Engineer: What surface does this minibinder cover on its target, the linear gramicidin dehydrogenase LgrE from Actinomycetes?

The target sequence is MQSIEPTVLVCLPFAGAGASFFRKWQPLAADGLRIAAVQLPGREERFLDETHTDASSAMDEAWAWLEPQLDGAERIVVFGHSLGAVLAYELAHRIGDLGGLPVERLVVSGSAGPWKPRARRATGLSDEQFLTRVQGFAGYTHQAMQDEEMLELLVPLLRADVEMHENYRPSYQDPLNAPITALRGADDDLVSAMECAQWVEATTGGFVSTELPGGHMYLTESAGDVLRIVTEALLEGPVTAR

The 78-residue starting binder is SSLAMRALEYYEKNKDFLRELLEILREAGMEFEYEGVSAAIDYFEEQEGKELDEDDEDAHAALAAILGALRQMAGRNL

Here is the predicted structure of the unmutated complex.
């Protein structure tokens, strides 16, 4: 059994995802690693809460929720994929600025660096055009769109998350002191290795990049591998390059 | 009508689609979403034809699972 000092792994959602995605990772985590999955409004038990369209306001709210969750932690790691990567960056700064314990490591996944402007591909479109633009698989959302009441429930959260990501601008001018690990799927055709490496500019504490098998959404199949990378980084210390 | 009743009515109207969605999720390897939609279908099947309380937490959770799966299918490249 591999054991670590009491560590909180703070997980930020990608577009449309709820906290349950990451809560399901807990059984795979090493002893001593507790997952604190951030639940943004508009999803799961927060289904009726008003959504955010701005990363800064969303992460102010997330910090207020997170602060008491950190009681007893000796180390803090922050993880985010895609939209979640820039949210994790924003939250990591807040933890370092406002908390009693520094961030041990920021782990970003499937994301270009925080200062790269995102293309505005879907922001501002009608509901029907929006779903067509963001759709990764044809057919399914088309049938669901036949129910106008369901569209009123389906689209707003996804639009808020996409708008938050496409309009993202960092709240902070300074890089983190925490080291950054940047992950991507080896076959990710949305975020290149070069783009993911841009995260080196966001830290003065060291930078490591690595790949796992799979595409942009590799983490749906590789939770154990992500958690192993986090645990190995903690056992080897915050500045070890690979 | 309440959100819980709208969700049940959506299930009743679209259950063939939701079962098709399960197969699509399975084939795509989206196990988390599959489990959520499967549980949602089971719940609403038990409630078919009934009146639900406005604050039915299980109905809200089931609806959230369906919406979450649809969003992930719609935004898989995000």
């Amino acid at each position: 059994m591999q054991s670590i000092e009491p560590t909180v792994l703070v997980c930020l959602p990608f577009a449309g995802a709820g906290a349950s995605f990451f809560r399901k990772w807990q059984p795979l985590a090493a002893d001593g690693l507790r997952i604190a999955a951030v639940q943004l409004p508009g999803r799961e038990e927060r289904f009726l809460d008003e959504t955010h369209t701005d990363a800064s306001s969303a992460m102010d709210e997330a910090w207020a929720w997170l602060e008491p969750q950190l009681d007893g932690a000796e180390r803090i790691v922050v993880f985010g994929h895609s939209l979640g990567a820039v949210l994790a960056y924003e939250l990591a700064h807040r933890i370092g600025d406002l908390g009693g314990l520094p961030v041990e490591r920021l782990v970003v996944s499937g994301s270009a660096g925080p200062w790269k402007p995102r293309a505005r591909r879907a922001t501002g479109l009608s509901d029907e055009q929006f779903l067509t633009r963001v759709q990764g698989f044809a057919g399914y959302t088309h049938q669901a769109m036949q129910d106008e009441e369901m569209l009123e429930l389906l689209v707003p959260l996804l639009r808020a998350d996409v708008e938050m990501h496409e309009n993202y601008r960092p709240s902070y001018q300074d890089p983190l002191n925490a080291p950054i690990t940047a992950l991507r799927g080896a076959d990710d055709d949305l975020v290149s290795a070069m783009e993911c490496a841009q995260w080196v500019e966001a830290t003065t504490g060291g930078f490591v990049s690595t790949e796992l098998p799979g595409g942009h959404m590799y983490l749906t199949e590789s939770a154990g591998d992500v958690l192993r990378i986090v645990t190995e980084a903690l056992l080897e210390g915050p500045v070890t390059a690979r | 009508s309440s959100l819980a009743m709208r969700a049940l009515e959506y299930y009743e109207k679209n259950k063939d689609f939701l079962r098709e969605l399960l197969e699509i999720l399975r084939e795509a390897g989206m196990e988390f979403e599959y489990e959520g939609v499967s549980a949602a279908i089971d719940y609403f099947e038990e409630q078919e034809g009934k009146e639900l309380d406005e604050d039915d937490e299980d109905a809200h959770a089931a609806l959230a699972a369906i919406l979450g799966a649809l969003r992930q299918m719609a935004g898989r490249n995000l």

Analyst: It covers a largely hydrophobic surface of helices and loops, with some charged residues. Binder helix 3 lies against target Phe47, Met150, Leu153 and Leu154, while helix 1 reaches target Tyr140 and Asp147. Every structure and binding effect described here is computed, not measured.

Engineer: What does L67Y do?

Analyst: The modelled interaction gets much weaker. Binder Leu67, in helix 3, nestles among target Phe47, Met150, Leu153 and Leu154. With tyrosine, no reliable bound arrangement emerges, probably because its larger ring and hydroxyl fit poorly in that hydrophobic space.

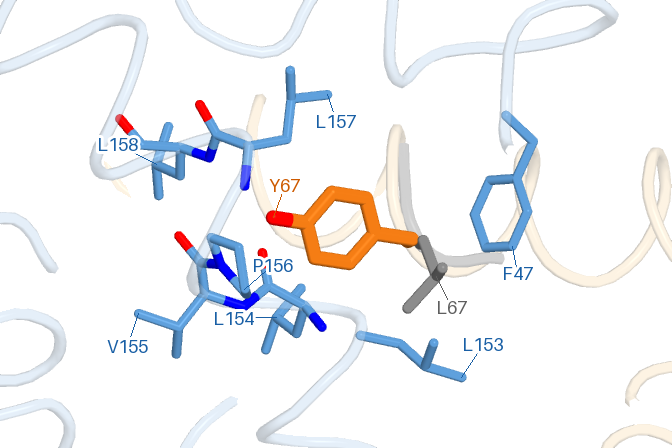
L67Y is overlaid on the earlier pose, with the old side chain gray, the new one orange, and target residues including Phe47, Leu153 and Leu154 blue. Each close-up shows one of several predicted models, with close polar atoms joined by dashes; the discussion ignores those that don't recur across predictions.

Engineer: And H60V, in the same helix?

Analyst: Predicted strength is essentially unchanged. Binder His60 only grazes target Leu48, whereas valine rests against target Phe47. Meanwhile, binder Tyr10 loses contact with target Asp147. The starting design remains the incumbent.

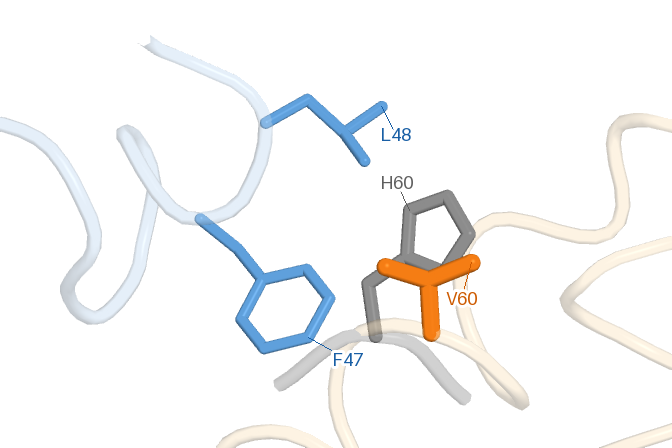
H60V is shown with target Phe47 and Leu48.

Engineer: How does R71H fare?

Analyst: It strengthens the modelled interaction, and this design becomes the incumbent. Both side chains reach from helix 3 to target Gly16, Leu154, Leu157 and Leu158. Arginine hydrogen-bonds to the backbones of target Leu153 and Leu154; histidine keeps the Leu154 bond. Binder His60 also settles against target Leu48. A compact, mostly neutral ring may suit these leucines better than a charged group.

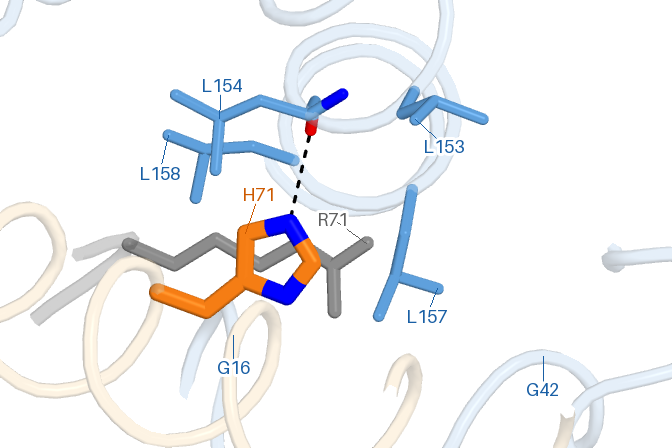
R71H appears among target Gly16, Leu154, Leu157 and Leu158.

Engineer: With R71H carried forward, what about A74G?

Analyst: The modelled interaction is far weaker. Binder Ala74 only brushes target Val134, Gly136 and Leu158, yet the glycine design has no dependable placement. Glycine's flexibility may loosen the end of helix 3.

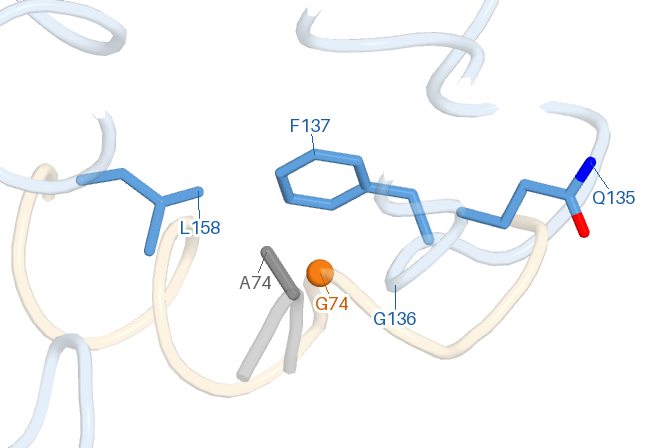
A74G is overlaid on the earlier pose near target Gly136 and Leu158.

Engineer: What happens with Q72R?

Analyst: The modelled interaction holds about level. In helix 3, binder Gln72 touches target Ala17, and arginine adds target Phe14 and Phe21. Binder Arg6 and Phe32 also gain contacts with target Glu149 and Lys24, respectively. The added contact brings no clear benefit, so the incumbent stays.

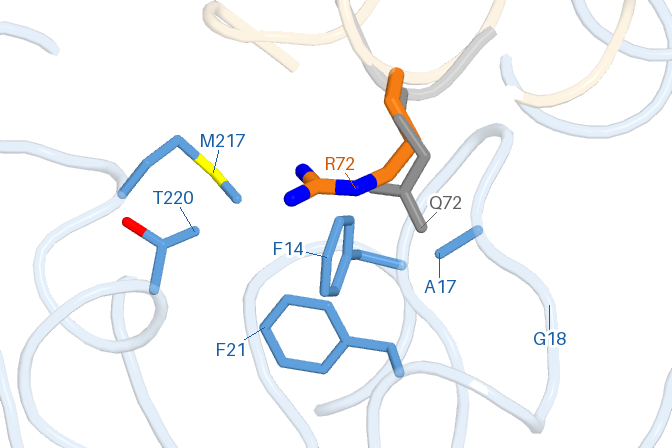
Q72R is shown beside target Phe14, Ala17 and Phe21.

Engineer: And A64M?

Analyst: This replacement weakens the modelled interaction. Alanine and methionine both meet target Phe47 from helix 3. Despite gains elsewhere, binder Leu63 loses target Phe47 and binder His60 loses target Leu48, suggesting that the longer side chain displaces its neighbours.

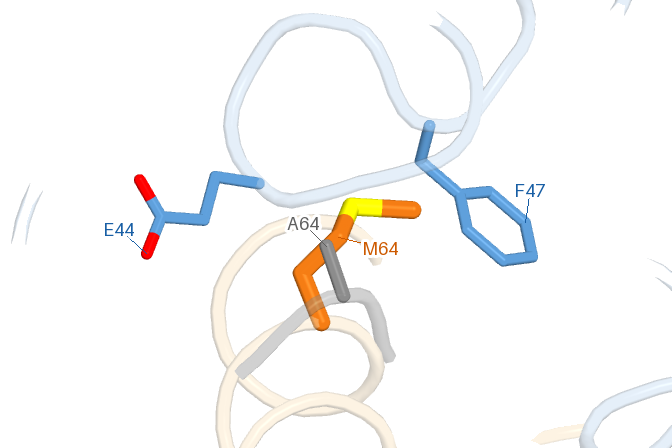
A64M appears with target Glu44 and Phe47.

Engineer: What comes of A74N?

Analyst: A much weaker modelled interaction, with no trustworthy bound structure. Asparagine may crowd the spot where binder Ala74 lightly meets target Val134, Gly136 and Leu158. Like glycine, it also favors helices less than alanine does, which could account for both results.

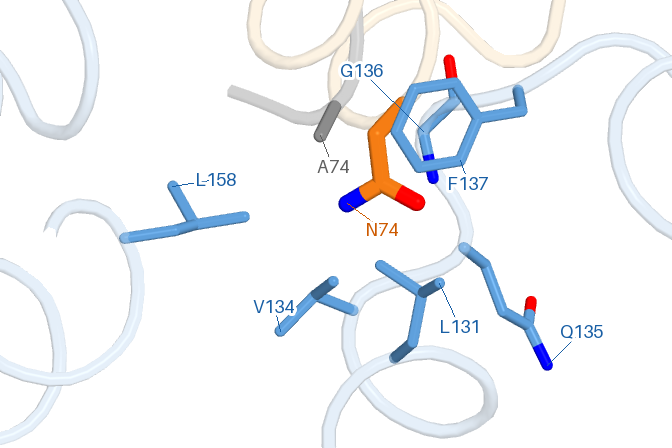
A74N is overlaid on the earlier pose near target Val134, Gly136 and Leu158.

Engineer: How about N14S, in helix 1?

Analyst: The modelled interaction gets weaker. Neither asparagine nor serine keeps a consistent contact with the target. Target Leu48 trades binder His60 for binder Leu3, but the contacts offer no clear explanation.

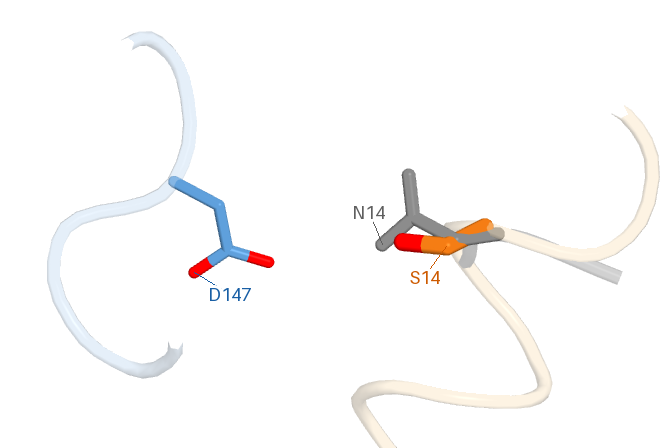
N14S is shown with target Asp147.

Engineer: What does H71V do?

Analyst: It greatly weakens the modelled interaction. Valine still touches target Gly16 and Leu158, but gives up target Leu154 and Leu157, along with the backbone hydrogen bond. Binder Asn77 also loses its bond to target Gln135. Valine seems too short here, and its side chain cannot donate a hydrogen bond.

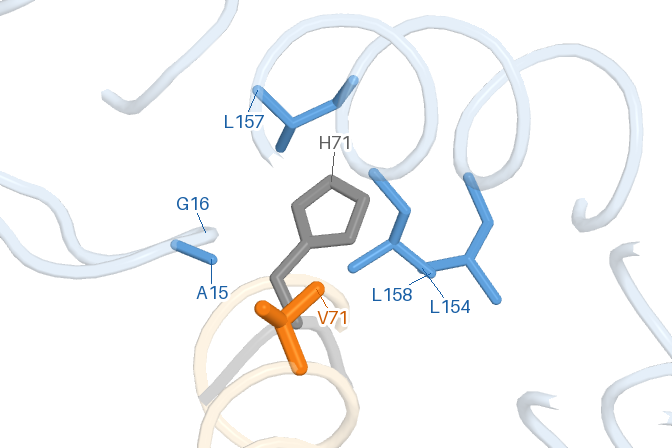
H71V appears among target Gly16, Leu154, Leu157 and Leu158.

Engineer: And L78A, at the binder's tail?

Analyst: Predicted strength falls sharply. Binder Leu78 sits against target Ala15, Val134 and Val162, with a backbone hydrogen bond to target Ser82. The alanine design cannot be placed reliably, suggesting that leucine's hydrophobic bulk anchors the tail.

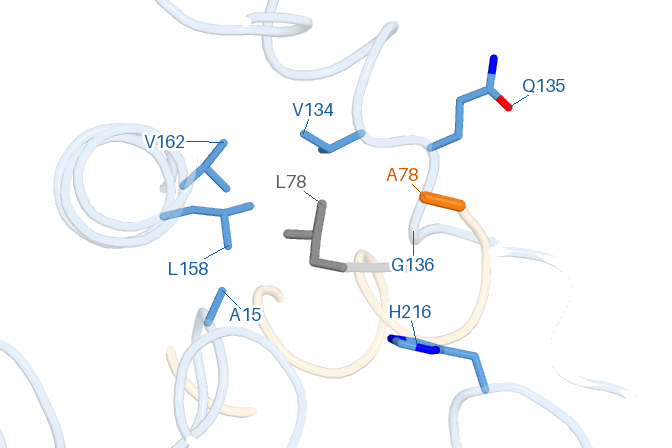
L78A is overlaid on the earlier pose near target Ala15, Val134 and Val162.

Engineer: How does Y10K fare?

Analyst: The modelled interaction becomes much weaker. Binder Tyr10, in helix 1, lies against target Met150. Lysine instead forms salt bridges with target Asp147 and Glu149, while binder Arg6 loses its bridge to target Glu152 and binder Leu70 loses target Met150. The new charge pairs apparently cannot make up for uncovering the methionine.

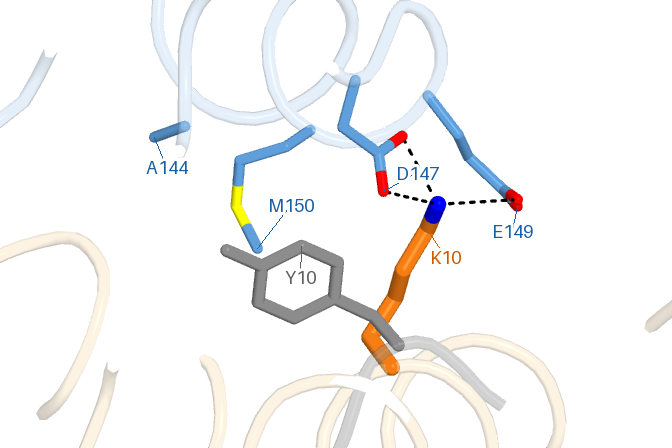
Y10K is shown with target Asp147, Glu149 and Met150.

Engineer: What about N77D?

Analyst: This design's modelled interaction is far weaker. At the end of helix 3, binder Asn77 hydrogen-bonds to the backbone of target Gln135; aspartate bonds to that of target Gly136. Since a bond survives, the cost may lie in placing a negative charge near backbone carbonyls.

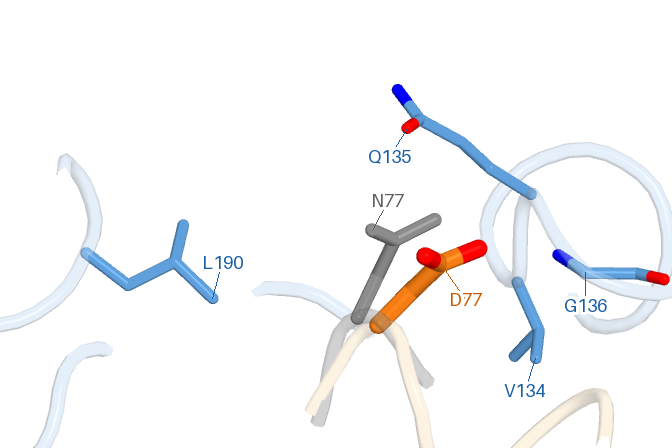
N77D appears beside target Gln135, Gly136 and Leu190.

Engineer: And Q72E?

Analyst: The modelled interaction gets stronger, making R71H/Q72E the incumbent. Glutamate contacts target Phe14, where glutamine touched target Ala17. Binder Ala74 gains target Leu158, though binder Leu78 loses target Ala15 and Val162. Arginine also reaches Phe14 without benefit, and glutamate shows no salt bridge, so the contacts leave this gain unexplained.

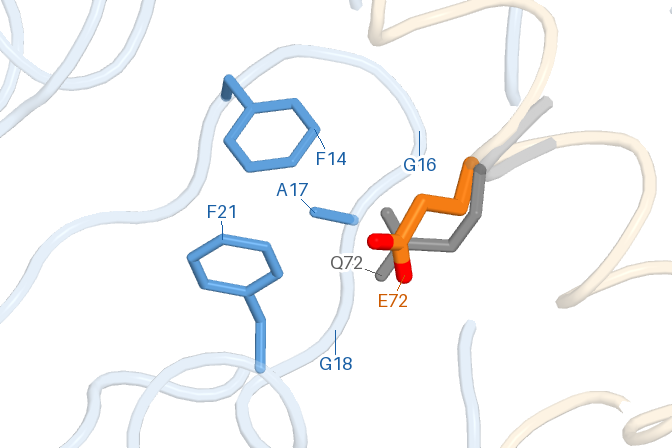
Q72E is shown with target Phe14, Ala17 and Phe21.

Engineer: Building on R71H/Q72E, what does G75S do?

Analyst: It leaves the modelled interaction much weaker. Binder Gly75, in helix 3, skims target Phe14 and Ala15, and serine yields no convincing complex. There may be no room for even a small side chain.

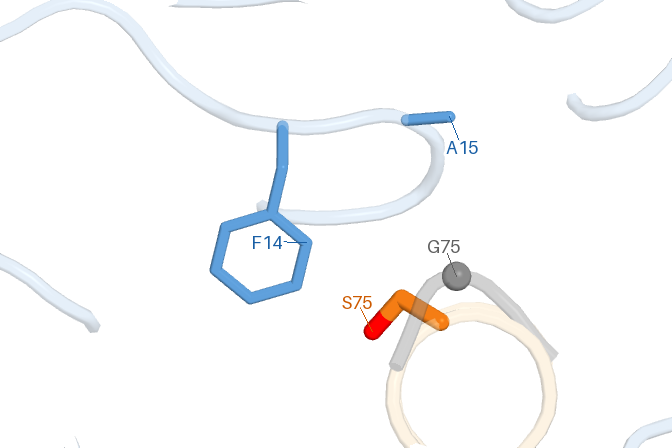
G75S is overlaid on the earlier pose beside target Phe14 and Ala15.

Engineer: What happens with L3F?

Analyst: The modelled interaction weakens greatly. Binder Leu3, in helix 1, makes only glancing contact with target Phe47, Leu48 and Leu153. Phenylalanine presses against both leucines, and binder Glu33 gains a salt bridge with target Lys24. These apparent gains do not explain the result.

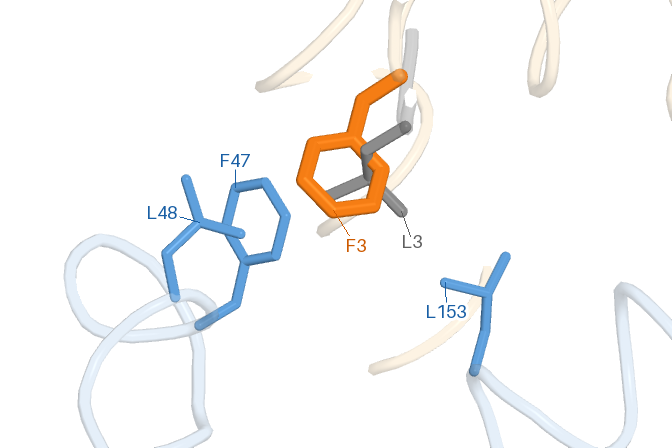
L3F appears with target Phe47, Leu48 and Leu153.

Engineer: And H71L?

Analyst: The modelled interaction is much weaker. Leucine keeps histidine's contacts with target Gly16, Leu154, Leu157 and Leu158, but lacks the hydrogen bond to the Leu154 backbone. Together with valine, this suggests that the bond matters, although binder Met73 also loses target Phe137 and binder Leu78 loses its bond to target Ser82.

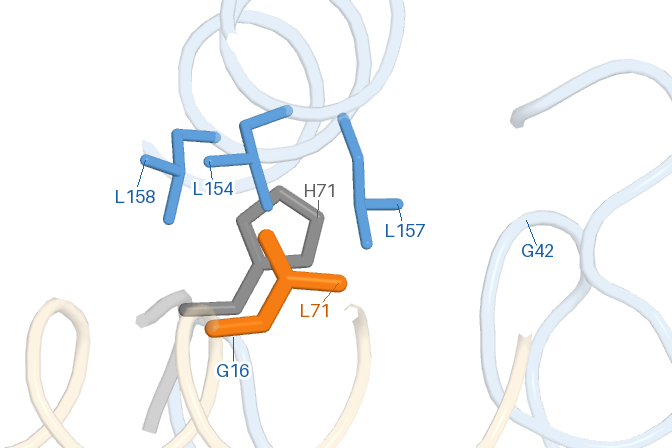
H71L is shown among target Gly16, Leu154, Leu157 and Leu158.

Engineer: How does R76K fare?

Analyst: Predicted strength drops steeply. Binder Arg76, in helix 3, lies against target Phe14 and Met217; lysine retains only Met217. The binder shifts, and its Glu72 also loses target Phe14. Charge is conserved, so arginine's reach and flat end group probably make the difference.

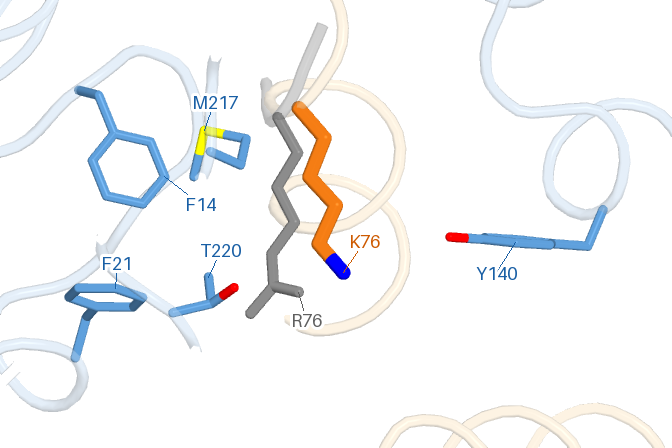
R76K appears with target Phe14, Met217 and Thr220.

Engineer: Which design comes out best overall?

Analyst: R71H/Q72E, whose modelled interaction is much stronger than the starting design's and whose interface is predicted with confidence.

Its sequence is SSLAMRALEYYEKNKDFLRELLEILREAGMEFEYEGVSAAIDYFEEQEGKELDEDDEDAHAALAAILGALHEMAGRNL

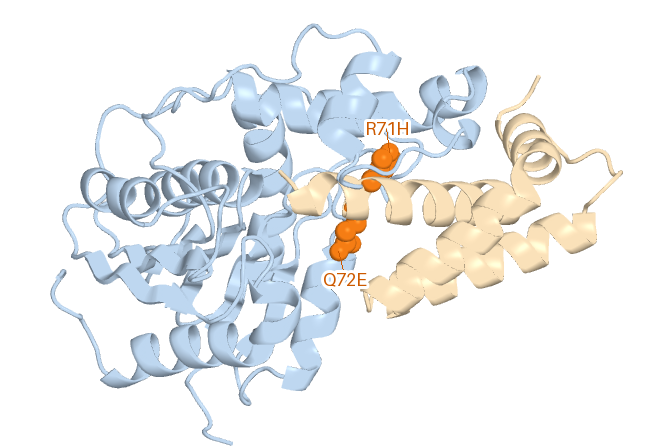
The whole complex shows the target in pale blue and the binder in pale orange, with the R71H/Q72E side chains as orange spheres.

Engineer: So what does this target want from a binder?

Analyst: The predictions favor a hydrophobic face on helix 3, with binder Leu63, Leu67 and Leu70 covering the patch formed by target Phe47, Met150, Leu153 and Leu154. At binder position 71 they favor histidine, which both fits among leucines and hydrogen-bonds to the target backbone. Glutamate does best of the residues tried at binder position 72, beside target Phe14.

Toward the binder's tail, they favor small Ala74 and Gly75, Arg76 against target Phe14 and Met217, neutral Asn77 bonded to the target backbone, and bulky Leu78 against target Val134. In helix 1, binder Tyr10 covers target Met150, while binder Arg6 and Lys13 pair with target Glu152 and Asp147.

They disfavor extra bulk at binder positions 3, 64, 67 and 75, glycine or asparagine at 74, and valine or leucine at 71. They also disfavor trimming binder Leu78 or trading binder Tyr10 for salt bridges. Even the conservative-looking N14S, R76K and N77D weaken the modelled interaction, and added contacts alone are a poor guide to predicted strength.